# Side-chain preferences of a nanobody modelled against a HypC/HybG/HupF chaperone

The target is a bacterial chaperone of the HypC/HybG/HupF family, whose members assist hydrogenase formation.

Target sequence: MCVAVPGKIVAIDESLMATVDFGGSSRDVSVSLLNSPAVGDYVIVHAGFALHKVDPKEAEQTIELMASILNEPSRPE

The binder is a 115-residue nanobody (VHH) with the starting sequence: QLQLVESGGGLVQAGGSMRLSCAASRNSDFLYLGWHRQAPGKQRELVAKIVFGNPTYADSVKGRFTISRDNTKNTVYLQMNSLKVEDTAVYYCAALSADDELLYWGQGTQVTVSS

Structure prediction before any mutation:
């Protein structure tokens, strides 16, 4: 399965390296492949590169779902 | 190691057309294929890209440029129509290979649009 996960840019430095938040974890990601990357943009990330900007509402829903799955995989019965 | 070689640049009159090619040295699954350009004194900018098979374009080239790929020849194309003087730049292709997860750049090809 291709793991291209949405994240939110929370910081960008002068070399176009960004801190991207994936709903509980952050990673350094290059944004050199985007036009006009900005803090607050949502992006699809693979292999340390932001490949494409994505719709913020769809991205937030996906990030929240992924965070919920990783932290609480099942309910006790 | 993957190598990318651009070709097809040169001098063209405004209103004309030109097709750029970017040949990859081996077949690979590419997660990102793109054309970027850098005009003198300006920062490199995205022109067109294919991500997960879906092409997108910078606003300045929409309707005039078309990016495409020929998987049988390991080649990415940029068809440029209705060229303007402001399209003058060095054009670079870029590819992110799924096999090694590295980003590769070509050496660039000059496009000069004269009025």
């Amino acid at each position: 399965m291709c793991v291209a996960v949405p994240g939110k840019i929370v910081a960008i430095d002068e070399s176009l390296m960004a801190t991207v938040d994936f709903g509980g974890s952050s990673r350094d990601v290059s944004v050199s492949l985007l036009n006009s990357p900005a803090v607050g943009d949502y992006v699809i990330v693979h292999a340390g590169f932001a490949l494409h900007k994505v719709d913020p509402k769809e991205a937030e829903q996906t990030i929240e779902l992924m965070a919920s799955i990783l932290n609480e995989p099942s309910r006790p019965e | 190691q993957l190598q990318l070689v651009e070709s097809g640049g040169g001098l063209v009159q405004a209103g004309g057309s030109m097709r750029l090619s970017c040949a990859a040295s081996r077949n690979s699954d590419f997660l990102y294929l793109g054309w970027h350009r850098q005009a003198p004194g300006k920062q490199r900018e995205l022109v067109a890209k294919i991500v997960f098979g879906n092409p997108t374009y910078a606003d300045s080239v929409k309707g005039r440029f078309t990016i495409s790929r020929d998987n049988t020849k390991n080649t990415v194309y940029l068809q440029m129509n209705s060229l303007k003087v402001e399209d003058t730049a060095v054009y670079y292709c870029a590819a992110l290979s799924a096999d090694d997860e590295l980003l590769y750049w070509g050496q660039g090809t000059q496009v000069t649009v004269s009025s």

The site comprises target H46, F49, L51 and H52 in strands, and target L33, N35 and A47 in loops. Numbering is sequential along each chain and follows no antibody scheme.

All structures, and all judgements of how a change affects binding, are computed rather than measured. Each step makes substitutions in the incumbent, the best nanobody so far, and they carry forward only if the variant outranks it.

## 1. L31→V + E101→M

L31 in CDR1 rests against target H46, while E101 in CDR3 hydrogen-bonds to that histidine and touches target A47. Together, the substitutions are expected to hurt. No reliable pose emerges. Losing the hydrogen bond may matter, but its effect cannot be separated from that of shortening L31.

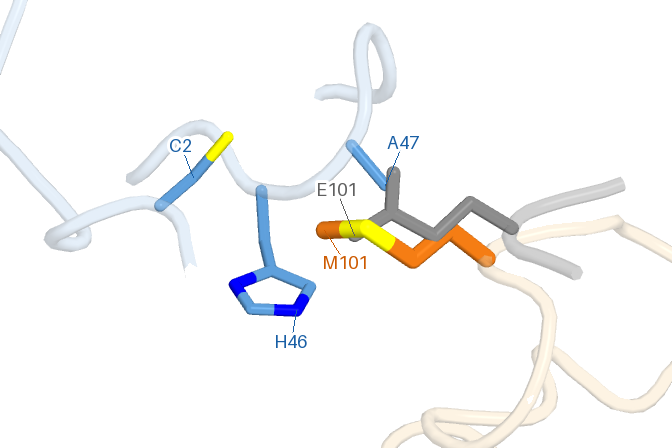
E101→M beside target C2, H46 and A47, with the old side chain gray, the new one orange and target residues blue. The close-ups each come from a single predicted structure, whose polar contacts are dashed; some don't hold up in repeat predictions, and the text doesn't count them.

## 2. Y32→L

Y32 in CDR1 lies against target L33 and L51. With leucine, predicted binding is weaker. The variant cannot be placed confidently; perhaps leucine covers the two target side chains less well than tyrosine.

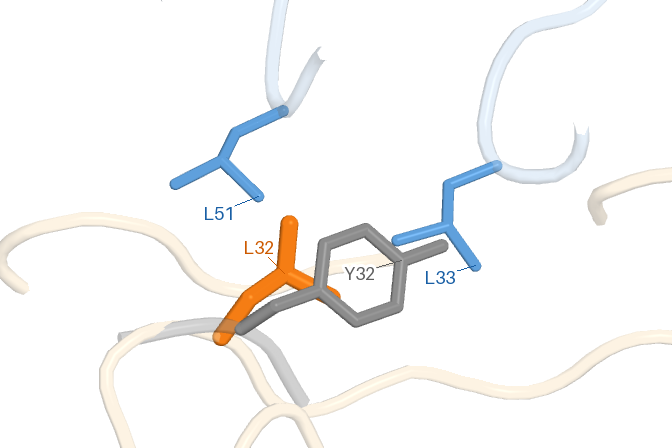
Y32→L, overlaid on the incumbent's pose, with target L33 and L51.

## 3. L103→W

L103 in CDR3 makes hydrophobic contact with target L33 and F49. Tryptophan is predicted to be harmful. Its placement is uncertain, though the rigid indole may be too bulky for this space.

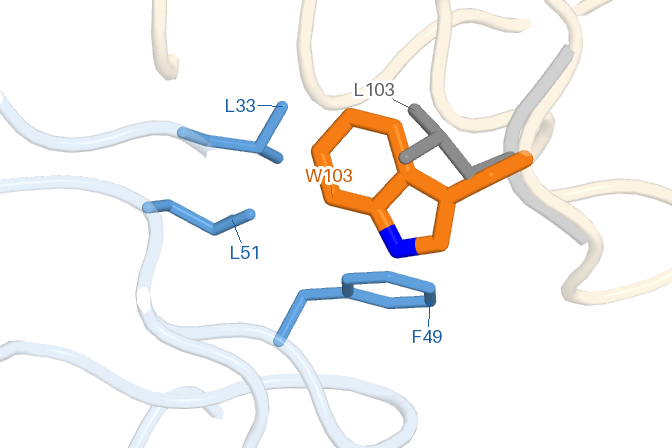
L103→W, overlaid on the incumbent's pose, with target L33, F49 and L51.

## 4. Y32→I

Isoleucine replaces the tyrosine that spans target L33 and L51. This is expected to hurt, and the complex is poorly defined. Hydrophobicity alone seems insufficient at this position.

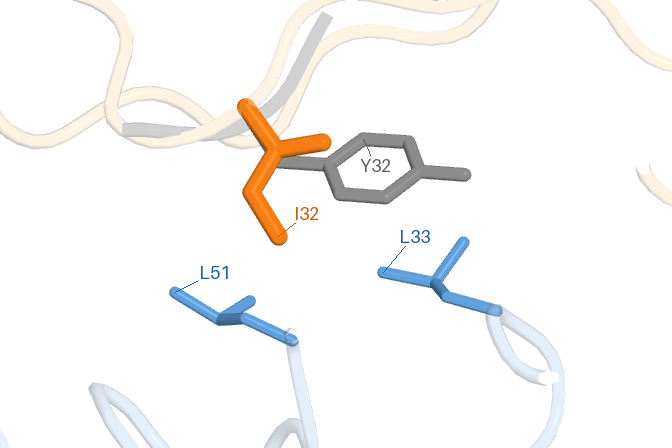
Y32→I, superimposed on the incumbent's pose, beside target L33 and L51.

## 5. T56→D

T56 in CDR2 only grazes target H52. Aspartate is predicted to be advantageous and enters the incumbent. It forms no persistent target contact, and binder F52 loses its contact with target A4, so the contacts do not explain the gain.

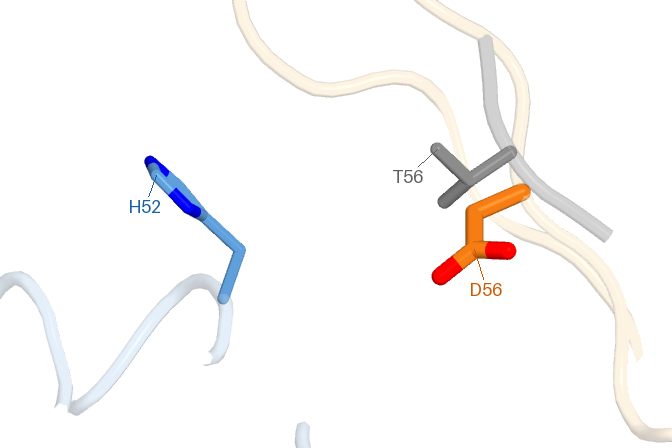
T56→D beside target H52.

## 6. L103→A

Alanine trims the leucine lying against target L33 and F49 to a methyl group. Predicted binding is much weaker, with no dependable pose. The truncation probably leaves a gap over these nonpolar residues.

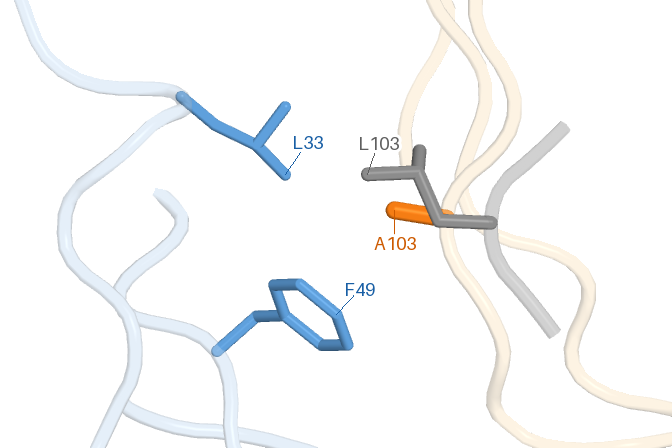
L103→A with target L33 and F49.

## 7. E101→L

In the present incumbent, E101 rests against target A47. Leucine is predicted to be very damaging. The binding geometry is unresolved, but the result suggests that glutamate contributes polarity or charge as well as packing.

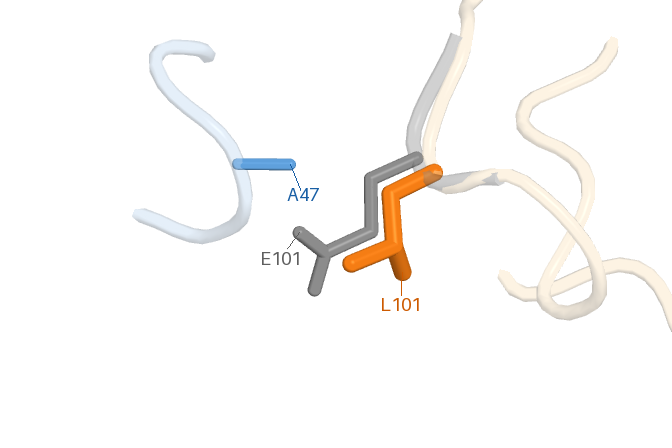
E101→L, overlaid on the incumbent's pose, near target A47.

## 8. K49→F

K49 in CDR2 donates a hydrogen bond to the backbone of target L51. Phenylalanine is expected to hurt considerably. No convincing pose results, plausibly because a rigid ring without a donor cannot stand in for lysine's flexible chain and amino group.

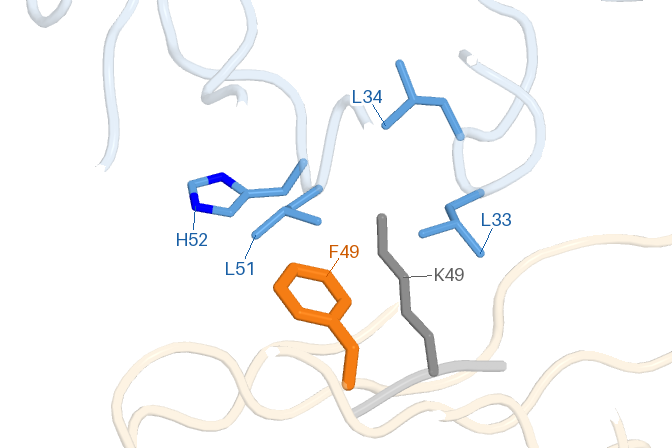
K49→F among target L33, L34, L51 and H52.

## 9. L103→T

Threonine replaces the leucine that meets target L33 and F49. The substitution is predicted to be very harmful and leaves the pose uncertain. Shorter and partly polar, threonine is probably a poor partner for this hydrophobic pair.

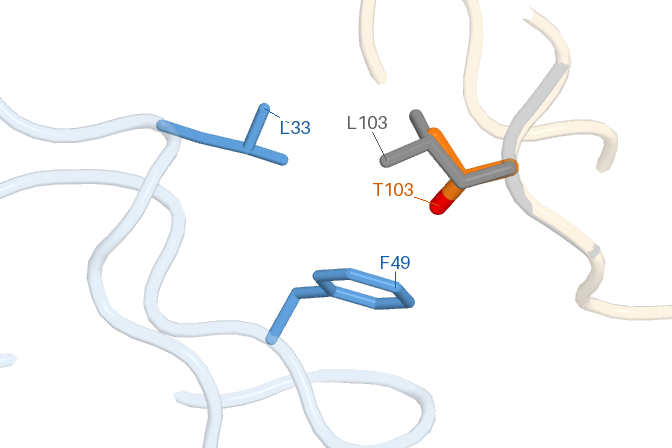
L103→T, superimposed on the incumbent's pose, with target L33 and F49.

## 10. L103→F

The same leucine, against target L33 and F49, becomes phenylalanine. Predicted binding is far weaker, and the nanobody has no reliable placement. Since phenylalanine is also hydrophobic, shape appears to matter here.

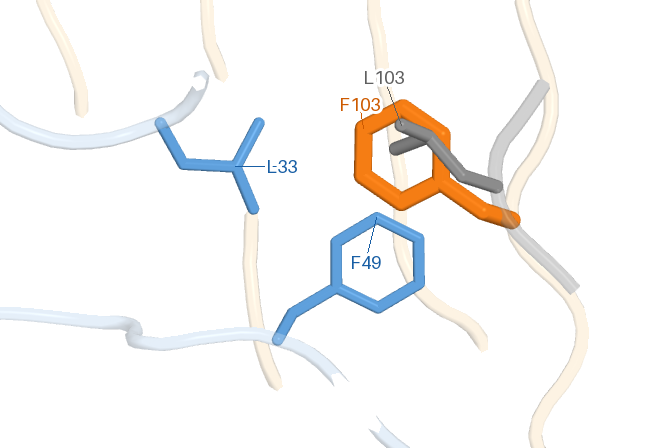
L103→F beside target L33 and F49.

## 11. E101→M + L103→M

Methionines replace both E101, which touches target A47, and L103, which touches target L33 and F49. The pair is predicted to be severely damaging. No trustworthy pose is obtained, and this step alone cannot apportion the loss.

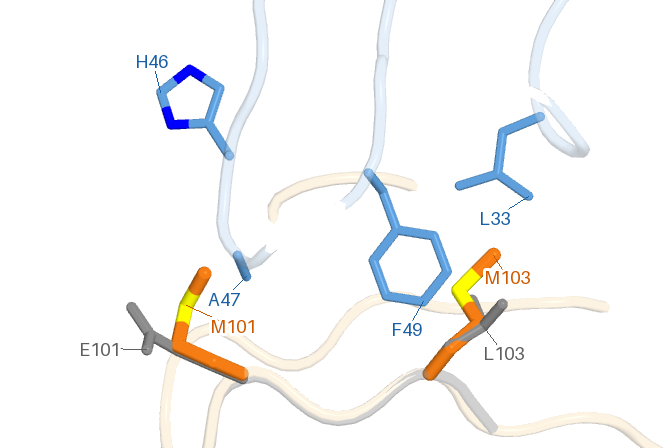
E101→M + L103→M, overlaid on the incumbent's pose, with target L33, H46, A47 and F49.

## 12. E101→W

Tryptophan takes the place of the glutamate beside target A47. It is expected to hurt greatly, and the pose is again uncertain. Every variant with a nonpolar residue here has ranked lower, consistent with a preference for glutamate's charge or polarity.

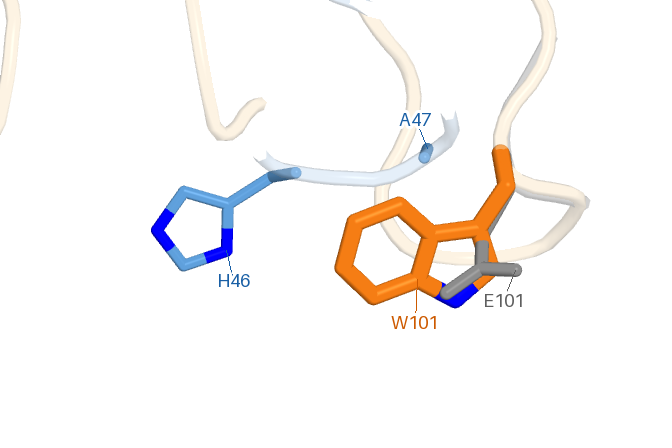
E101→W, superimposed on the incumbent's pose, near target H46 and A47.

## 13. V51→Y

Binder V51 in CDR2 contacts target L51 and H52. Tyrosine is predicted to be helpful and is carried forward.

The new side chain leaves target L51 but both packs against and hydrogen-bonds to target H52. Binder K49 also gains a hydrogen bond to that histidine, binder L96 reaches target L51, and binder L46 trades packing against target N35 for a backbone hydrogen bond to it. The benefit may come from a large ring with a polar tip suiting the histidine, together with these wider adjustments.

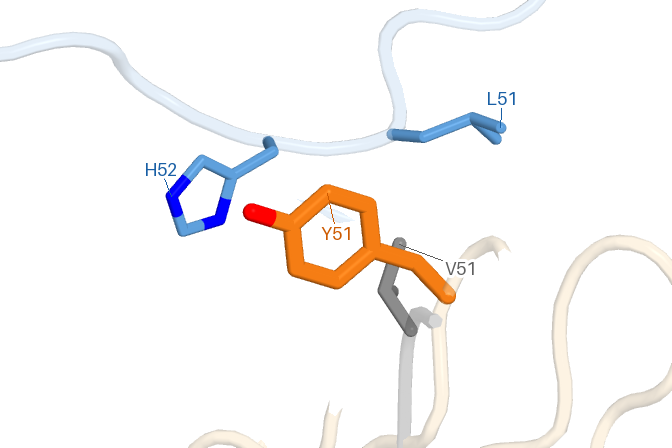
V51→Y with target L51 and H52.

## 14. L31→I + A58→P

L31 lies against target H46, and A58 in CDR2 just brushes target N35. With both substitutions, predicted binding is stronger, and the variant becomes the incumbent. I31 keeps the histidine contact, while P58 remains marginal. The unchanged contacts offer no explanation; a β-branched residue and a proline might restrict local motion, but neither can be credited alone.

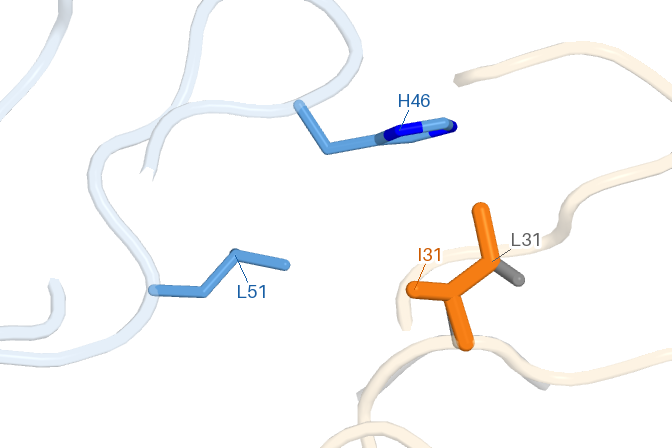
L31→I beside target H46 and L51.

## 15. L103→S

L103, still against target L33 and F49, becomes serine. This is predicted to be very harmful, and no clear pose is found. A small polar side chain probably leaves the hydrophobic surface uncovered.

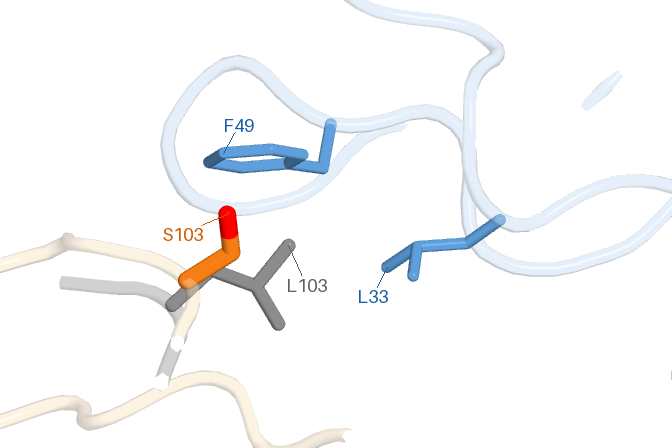
L103→S with target L33 and F49.

## 16. L103→M

Methionine, now as a single substitution, replaces the leucine contacting target L33 and F49. Predicted binding is much weaker.

M103 retains both partners, but binder L96 shifts from target A47 and F49 to target H46, and binder L46 loses its backbone hydrogen bond to target N35. Leucine's branched shape may therefore help seat the surrounding interface.

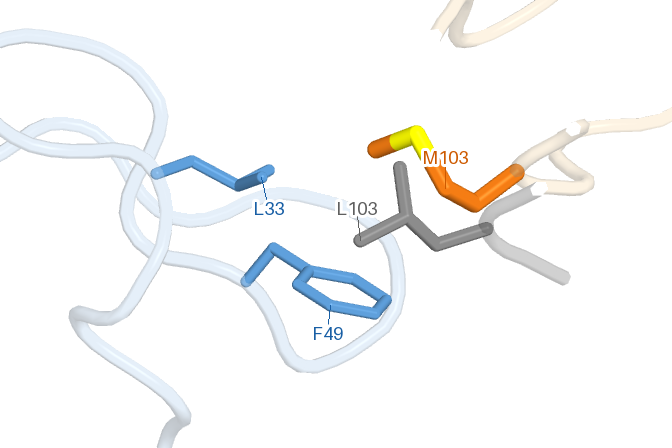
L103→M beside target L33 and F49.

## 17. L96→Q

L96 in CDR3 nestles among target A47, F49 and L51. Glutamine is expected to hurt substantially. It gives up this packing and hydrogen-bonds to the backbone of target H46, which apparently fails to repay the lost hydrophobic contact.

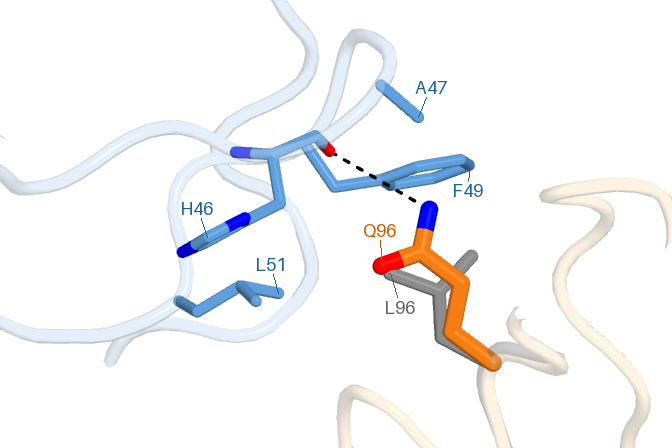
L96→Q among target H46, A47, F49 and L51.

## 18. Y32→F

Phenylalanine removes only the hydroxyl from the ring lying on target L33 and L51. The change is predicted to be highly damaging.

The ring keeps both contacts, but binder H36 parts from target L33, and binder K49 no longer packs against target H52. The backbone hydrogen bond to target N35 passes from binder L46, which now simply touches it, to binder Y57. The hydroxyl may help set the nanobody's orientation, although it has no evident hydrogen-bond partner on the target.

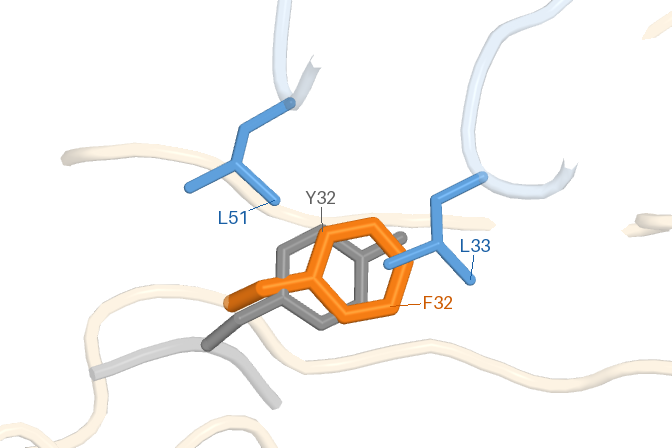
Y32→F with target L33 and L51.

## 19. Y51→D + D56→T

In the incumbent, binder Y51 and D56 both rest against target H52. With aspartate at 51 and threonine restored at 56, predicted binding is far weaker.

D51 touches and hydrogen-bonds to the histidine, but T56 makes no lasting contact, and binder K49 loses both its hydrogen bond and its packing there. A hydrogen bond from position 51 thus seems insufficient by itself, though the two substitutions cannot be disentangled.

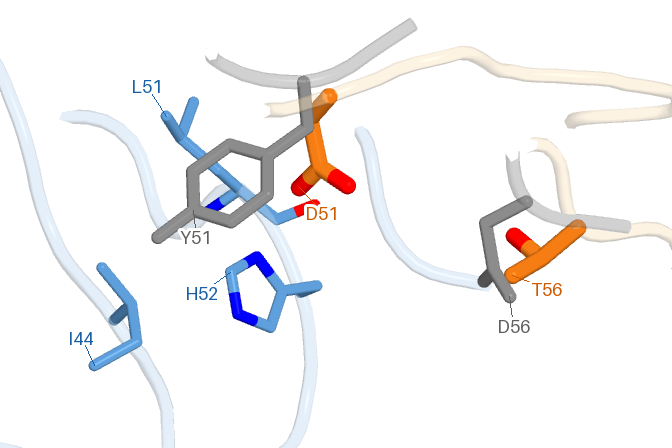
Y51→D + D56→T with target I44, L51 and H52.

## The resulting design and the target's preferences

The best design is that of step 14, carrying L31→I + V51→Y + T56→D + A58→P. Its predicted binding is much stronger than that of the start, and its interface is modelled with moderate confidence.

Final sequence: QLQLVESGGGLVQAGGSMRLSCAASRNSDFIYLGWHRQAPGKQRELVAKIYFGNPDYPDSVKGRFTISRDNTKNTVYLQMNSLKVEDTAVYYCAALSADDELLYWGQGTQVTVSS

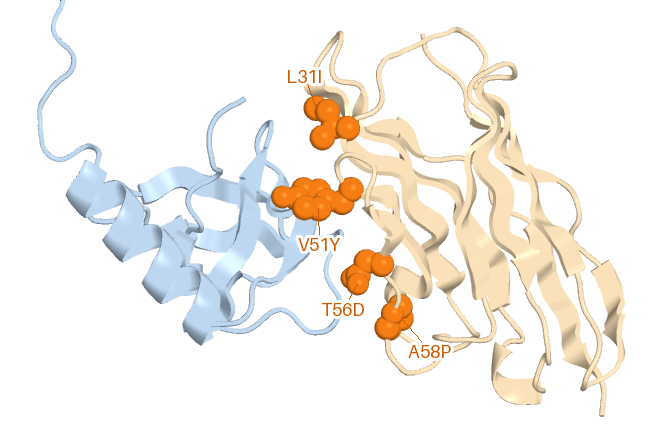
The final complex, with the target pale blue, the binder pale orange and side chains differing from the start as orange spheres.

The predictions favor a closely fitted hydrophobic core over target L33, F49 and L51, supplied by binder Y32, L96 and L103 with support from framework H36 and W105. At position 103, leucine outranks every smaller, polar, aromatic or unbranched replacement tried. Position 32 prefers the complete tyrosine, hydroxyl included, and position 96 prefers leucine to polar glutamine.

Around this core, the predictions favor side chains with polar groups. Binder K49 hydrogen-bonds to target H52 and the backbone of target L51, while binder Y51 and D56 flank the histidine and binder E101 sits beside target A47. Binder I31, against target H46, and P58 are supported only as a pair. The changes to avoid are nonpolar replacements of binder K49 or E101 and reshaping of the core, where even conservative substitutions are expected to hurt.